# Substitutions in a minibinder against chinchilla glutathione transferase

Target, glutathione transferase from *Chinchilla lanigera* (possibly a single domain): LAGKTAIEQCQVDAIVDTLNDFMSSFPWTEKNQEVKSHVFNELLTREAPHLLQDLETYLGDKEWLIGNSVTWADFYWDICSTTLLVFKPDLLDSHLRLVTLRKKVQAIPRIAAWVQRRPQTKL

Starting minibinder, 67 residues: MSKKERRKTRLRTLRKLDKALKSGGDESSPEVKRLLSLLRSLSSSSSSSSFFSYAFYKFFFFYFDKH

Modelled complex:
Amino acid sequence: LAGKTAIEQCQVDAIVDTLNDFMSSFPWTEKNQEVKSHVFNELLTREAPHLLQDLETYLGDKEWLIGNSVTWADFYWDICSTTLLVFKPDLLDSHLRLVTLRKKVQAIPRIAAWVQRRPQTKL
Amino acid sequence: MSKKERRKTRLRTLRKLDKALKSGGDESSPEVKRLLSLLRSLSSSSSSSSFFSYAFYKFFFFYFDKH
């Protein structure tokens, strides 16, 4: 999952860092719901489209983000995007390649079983 | 460098690296070495964030049947 070569491991780390830098900008622990909602809306409407476009351009016609098989980068993309879609369900409407990647990750047999059993709670 | 600039630079660097590798580059190629060095310099400690910990925990349960 970390990639098979040192080069692939570096590429996976870079994607995960990029996704995590964005996700860490959200005020997950903010107690003031009005402030939280405002910041979430700003990030999802103004910042997320830029990242999503860049990420989709990087994915291009490739089957996975890195290398020839699924890696941690693909799983992390699925985790991050699933979380954000709770807050903005139309987030990926214009990014069909990224949606296809989510579907491929979720179709992996162990992941598919997990998706069926996953609690549906909002945090 | 701002987080936004860092993210953009990382993704641009990754695209250049894909191109170099497709053109036959490897770990000994000067351009591949340069691009890898740049990616390492753009590394962050974001893996310690509260969201990353949550995401890593969820991945662990994704990958293994938990009980």

The site was mostly helical. Binder helix 1 lay against target Gln11, Thr18, Asp21 and Tyr58, while helix 2 met target Ile7 and Cys10. A serine-rich loop passed target Asp21 and Asn20, and the aromatic helix 3 covered target Trp72, Tyr76 and Ile79. All structures and changes in binding were computed predictions, and none was measured in the laboratory.

## 1. Binder positions 11 and 15

With threonine in place of Leu11 and histidine in place of Arg15, predicted affinity fell sharply. Leu11 had rested against target Thr18, Asp54, Leu55 and Tyr58, whereas threonine reached only Asp54. Histidine gave up most of arginine's contact with target Thr57 and Tyr58. The shorter side chains probably left this patch poorly filled, and the starting design remained the running best.

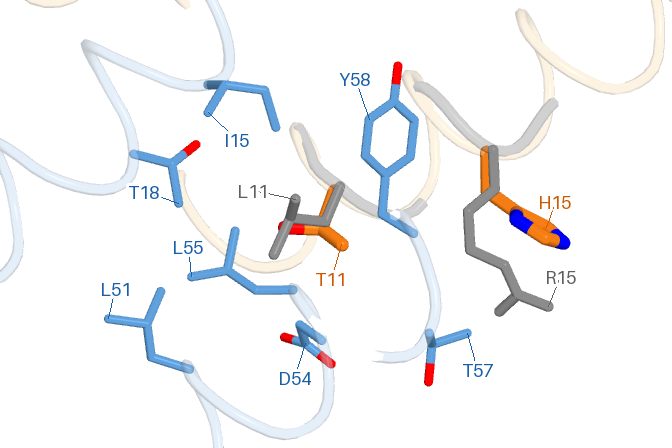
Threonine in place of Leu11 and histidine in place of Arg15 (old side chains gray, new orange), with target Thr18, Asp54, Leu55 and Tyr58 in blue. Throughout, dashed lines are the polar contacts of just the one model drawn; only those that persist from model to model count as bonds in the text.

## 2. Binder positions 46 and 65

Alanine in place of Ser46 and glycine in place of Asp65 left the prediction about level and were not retained. Alanine kept the backbone hydrogen bond to target Asn20 but lost serine's bond to target Asp21, and glycine removed a salt bridge to target Arg117. These links were apparently dispensable or offset by gains elsewhere.

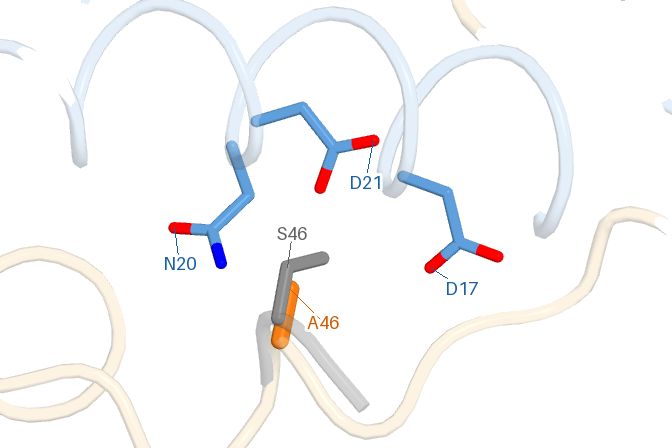
Alanine in place of Ser46, near target Asp17, Asn20 and Asp21.

## 3. Binder positions 18 and 27

Glycine in place of Asp18 and leucine in place of Glu27 came out far behind in the prediction. Leucine preserved contact with target Ile7, but glycine lost the hydrogen bond to target Gln11, the packing against target Tyr58 and the salt bridge to target Lys62. Glycine, which can also destabilize helices, seemed the likelier cause.

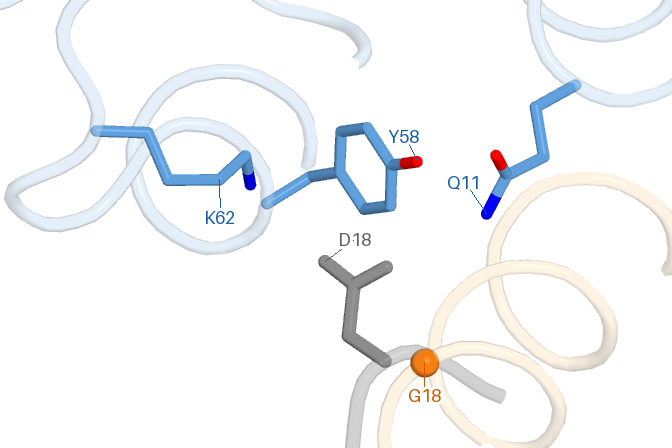
Glycine in place of Asp18, with target Gln11, Tyr58 and Lys62.

## 4. Binder positions 4, 8 and 17

This trial combined arginine in place of Lys4, histidine in place of Lys8 and lysine in place of Leu17. Predicted affinity dropped steeply. Lys4 had paired with target Glu47, Lys8 had grazed target Asp54, and Leu17 had leaned on target Gln11. The variant could not be placed reliably, so contacts could not explain the loss.

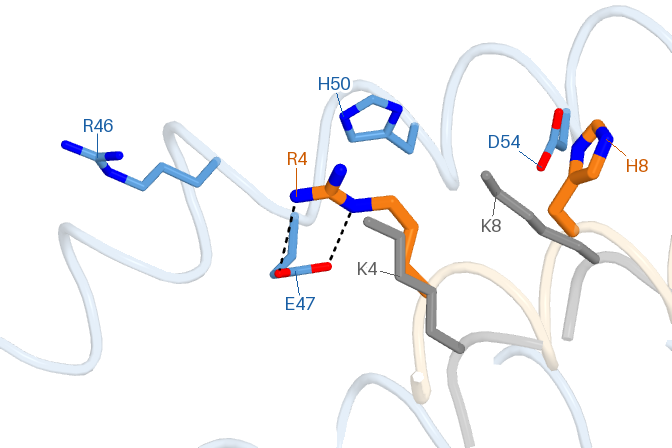
Arginine in place of Lys4 and histidine in place of Lys8, near target Glu47, His50 and Asp54.

## 5. Binder positions 7 and 59

Tyrosine in place of Arg7 and histidine in place of Phe59 lowered predicted affinity. Tyrosine exchanged contact with target Asp21 for target Leu51, removing a positive charge from an acidic neighborhood. Phe59 had spanned target Leu1, Trp72, Phe75 and Ile79, while the smaller, more polar histidine kept only the last. Either substitution could have been responsible.

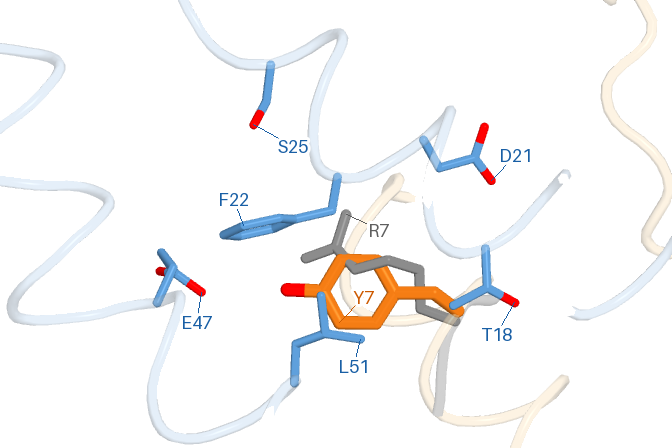
Tyrosine in place of Arg7, among target Thr18, Asp21, Phe22 and Leu51.

## 6. Binder positions 7 and 56

Tyrosine in place of Arg7, now with tryptophan in place of Phe56, came out behind in the prediction. Tyrosine kept arginine's partners and added target Leu51, but tryptophan lost contact with target Trp72. Both Tyr7 variants therefore trailed, suggesting a preference for arginine, although neither isolated it.

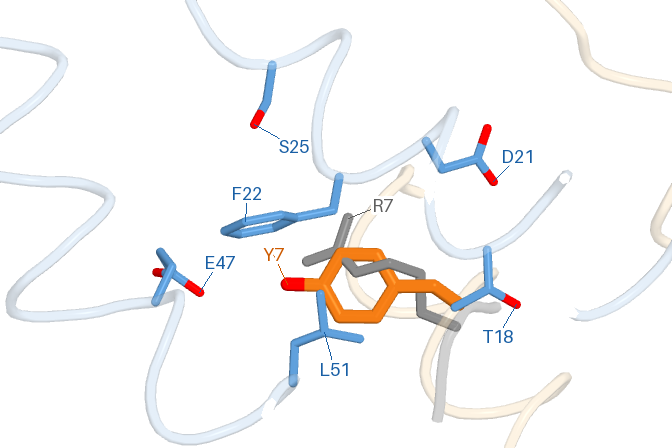
Tyrosine in place of Arg7, beside target Thr18, Asp21, Phe22 and Leu51.

## 7. Binder positions 21 and 59

With glutamine in place of Leu21 and tyrosine in place of Phe59, predicted affinity fell. Glutamine traded nonpolar contact with target Ile7 for a hydrogen bond to target Gln11, and Tyr59 found no stable partner. Together with the histidine variant, this suggested that the hydrophobic patch facing position 59 disfavored polar rings.

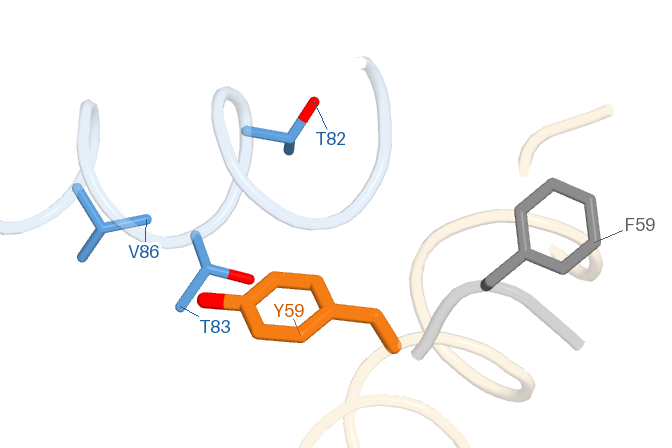
Tyrosine in place of Phe59, with the old binder superimposed on the new pose, near target Thr82, Thr83 and Val86.

## 8. Binder positions 47 and 66

Asparagine in place of Ser47 and glutamine in place of Lys66 made little difference to predicted affinity and were not kept. Ser47 had only brushed target Asn20, and neither Lys66 nor the new residues held a lasting contact, consistent with peripheral loop positions.

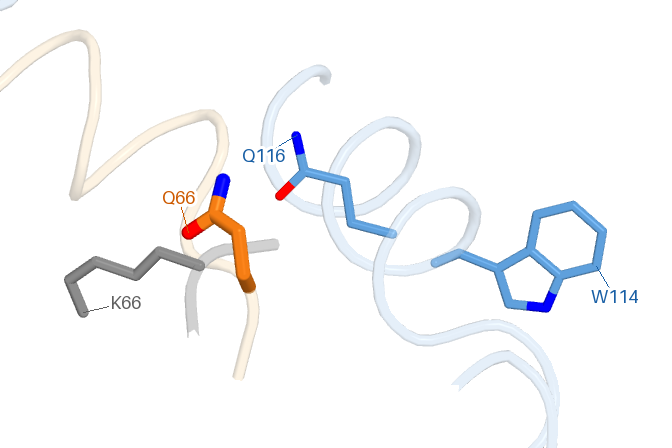
Glutamine in place of Lys66, with target Trp114 and Gln116.

## 9. Binder positions 6 and 64

Tryptophan in place of Arg6 and leucine in place of Phe64 reduced predicted affinity. Both original residues had been marginal to the interface. Leucine gained contact with target Trp114 and tryptophan made no steady contact, so local changes explained little. Elsewhere, binder Lys3 and Ser44 lost hydrogen bonds to target Ser24 and Asp21, respectively.

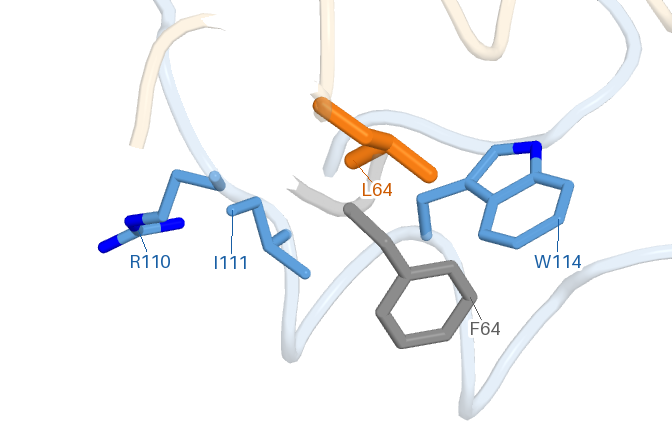
Leucine in place of Phe64, near target Arg110, Ile111 and Trp114.

## 10. Binder positions 6 and 52

With lysine in place of Arg6 and tyrosine in place of Phe52, predicted affinity rose, and this design became the running best. Phe52 had touched target Asn20 and Tyr76, whereas tyrosine lay against target Val16, Trp72 and Tyr76. Neighboring binder Phe51 also reached target Tyr76. Since Lys6 had no steady partner, better aromatic packing was a plausible explanation, though not an isolated one.

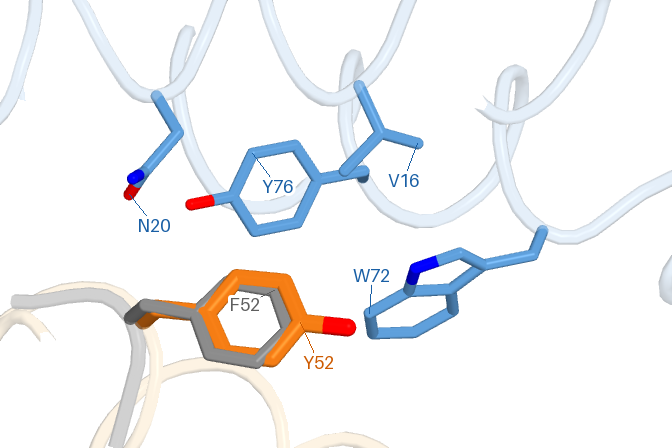
Tyrosine in place of Phe52, among target Val16, Asn20, Trp72 and Tyr76.

## 11. Binder positions 17 and 32

Glutamate in place of Leu17 and leucine in place of Val32 finished far behind in the prediction. Leu17 had contacted target Gln11 and Val32 had skimmed target Ile7, but the variant gave no dependable pose. Both charges at position 17 had now accompanied this result, hinting that a nonpolar residue mattered there.

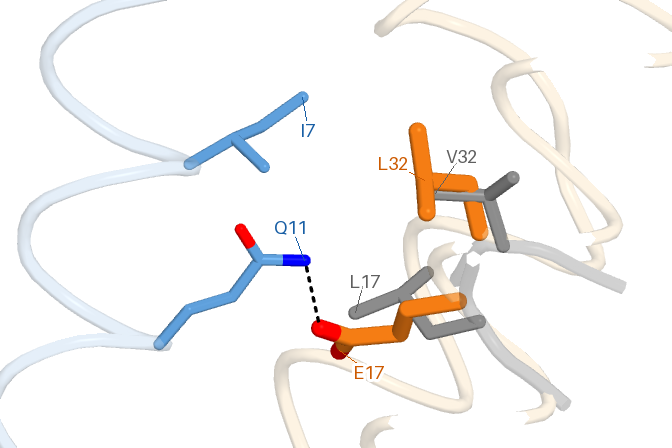
Glutamate in place of Leu17 and leucine in place of Val32, with target Ile7 and Gln11.

## 12. Binder positions 27 and 56

Alanine in place of Glu27 and lysine in place of Phe56 came out ahead in the prediction, and both were carried forward. Alanine loosened contact with target Ile7, while lysine maintained contact with target Trp72, as suits a long cationic side chain beside an aromatic ring. Binder Asp18 gained a hydrogen bond to target Tyr58. The contacts did not clearly assign the gain to either substitution.

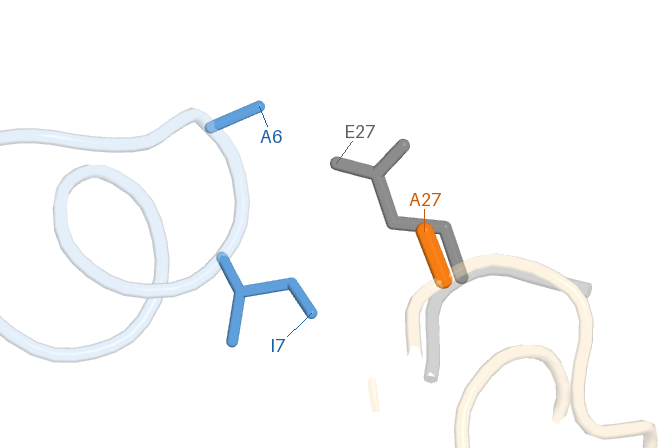
Alanine in place of Glu27, beside target Ala6 and Ile7.

## 13. Binder positions 65 and 66

With glutamate in place of both Asp65 and Lys66, predicted affinity was essentially unchanged, and the running best stood. Neither position engaged the target before or after, as Asp65 had already lost its initial salt bridge.

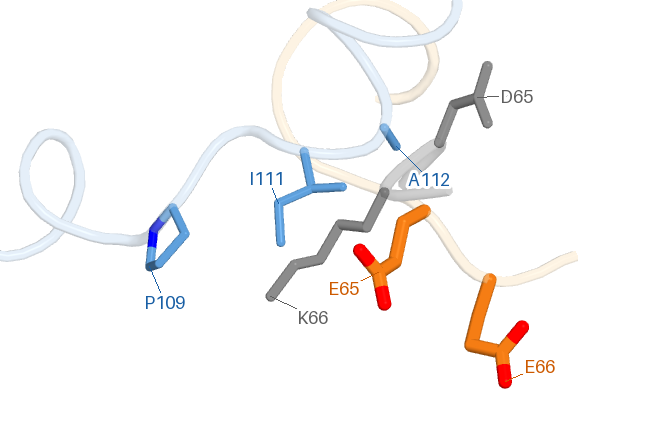
Glutamate in place of Asp65 and Lys66, near target Pro109, Ile111 and Ala112.

## 14. Binder positions 10 and 66

Proline in place of Arg10 and isoleucine in place of Lys66 produced a large fall in predicted affinity. Arg10 had lain across target Ala14 and Asp17 and formed a salt bridge with target Asp21, whereas proline merely grazed target Thr18. Binder Lys4 and Arg7 also lost contacts, as might follow if proline distorted helix 1. Position 66 stayed unengaged.

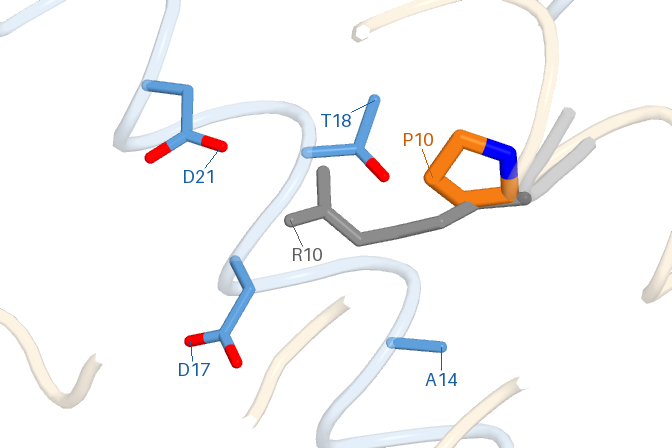
Proline in place of Arg10, with target Ala14, Asp17, Thr18 and Asp21.

## 15. Binder positions 27 and 51

Glutamine in place of Ala27 and tyrosine in place of Phe51 came out roughly even in the prediction and were not adopted. Glutamine restored packing against target Ile7. Tyrosine kept the ring's contacts and added hydrogen bonds to target Thr83 and the backbone of target Ile79. These bonds may only have repaid the cost of removing the hydroxyl from water.

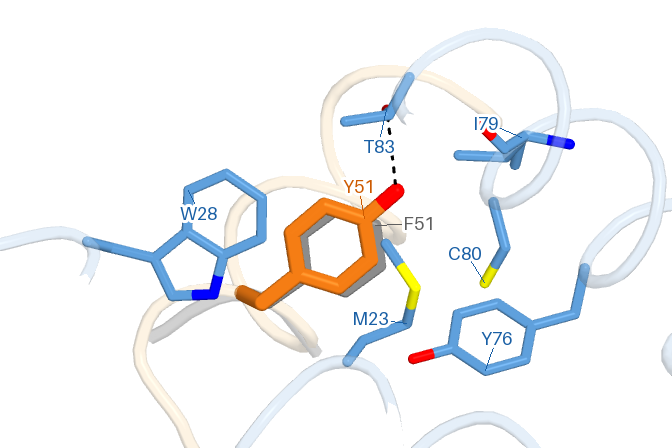
Tyrosine in place of Phe51, among target Met23, Trp28, Ile79 and Thr83.

## 16. Binder positions 32 and 62

With tryptophan in place of Val32 and tyrosine in place of Phe62, predicted affinity fell heavily. Tryptophan pressed against target Ile7, and position 62 still met target Trp114. However, binder Leu11 lost target Thr18, and binder Leu17 and Asp18 lost their interactions with target Gln11. The bulky tryptophan may have displaced helix 1.

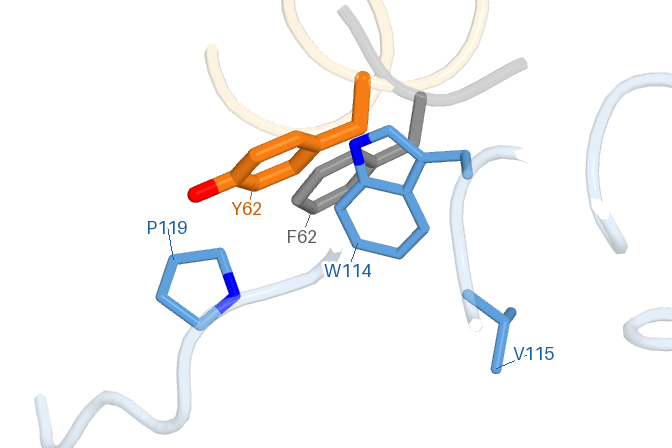
Tyrosine in place of Phe62, near target Trp114, Val115 and Pro119.

## 17. Binder positions 43, 46 and 65

This trial combined lysine in place of Ser43, leucine in place of Ser46 and glycine in place of Asp65. Predicted affinity rose, and all three entered the running best. Ser43 had scarcely reached target Asp17, whereas lysine formed a salt bridge with target Asp13. At target Asn20, leucine replaced a backbone hydrogen bond with packing. Gly65 made only glancing contacts and had appeared in a neutral trial, so the other two substitutions seemed the likelier contributors.

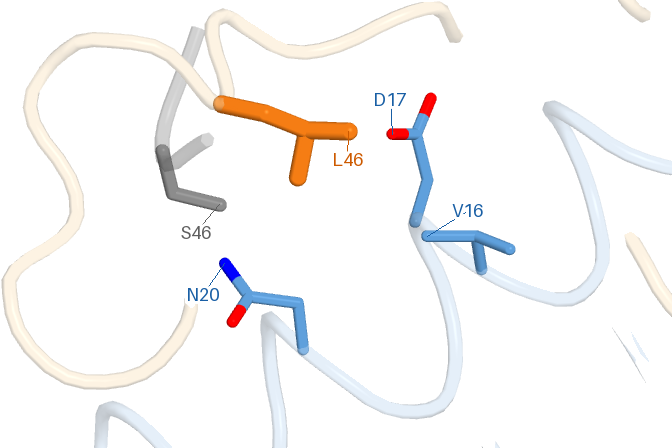
Leucine in place of Ser46, with the old binder superimposed on the new pose, beside target Val16, Asp17 and Asn20.

## 18. Binder positions 18 and 51

Glutamine in place of Asp18 and tryptophan in place of Phe51 came out behind in the prediction. Neutral glutamine lost the salt bridge to target Lys62 and the hydrogen bonds to target Gln11 and Tyr58. Tryptophan stayed in its pocket and hydrogen-bonded to target Tyr76, although binder Tyr52 lost target Val16. As with glycine at position 18, the broken polar network probably contributed.

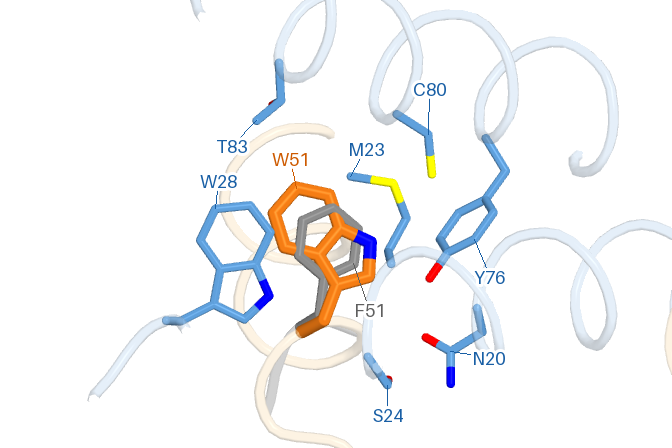
Tryptophan in place of Phe51, among target Met23, Trp28, Tyr76 and Cys80.

## Final design and target preferences

The design from trial 17 was the overall best, far ahead of the start in the prediction. Its new residues were Lys6, Ala27, Lys43, Leu46, Tyr52, Lys56 and Gly65, and its interface was modelled with confidence.

Final sequence: MSKKEKRKTRLRTLRKLDKALKSGGDASSPEVKRLLSLLRSLKSSLSSSSFYSYAKYKFFFFYFGKH

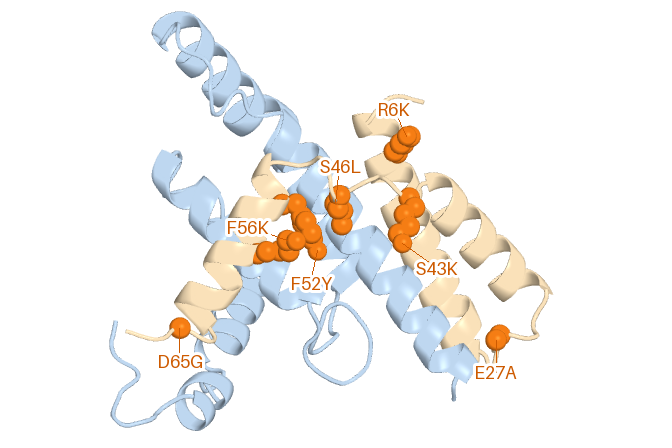
The final complex, with the target pale blue, the binder pale orange and side chains that differ from the start as orange spheres.

Because substitutions came in groups, preferences at single positions remained inferences. The predictions favored an intact helix 1, with arginines at positions 7 and 10 near target Asp21, leucines at 11, 14 and 17 across target Thr18, Tyr58 and Gln11, and aspartate at 18 linking target Gln11, Tyr58 and Lys62. In the loop, they favored lysine at 43 opposite target Asp13, together with leucine at 46.

On helix 3, the favored residues were phenylalanine or tyrosine at 51 against target Met23 and Trp28, tyrosine at 52 against target Val16 and Trp72, and phenylalanine at 59 against target Phe75 and Ile79. Position 56 accepted lysine, and positions 47, 65 and 66 tolerated change.

The predictions argued against proline or glycine at the contact positions of helix 1, shorter side chains at 11 and 15, charge at 17, loss of charge at 7 or 18, added bulk at 32 and polar rings at 59. Extra hydrogen bonds did not by themselves ensure higher predicted affinity.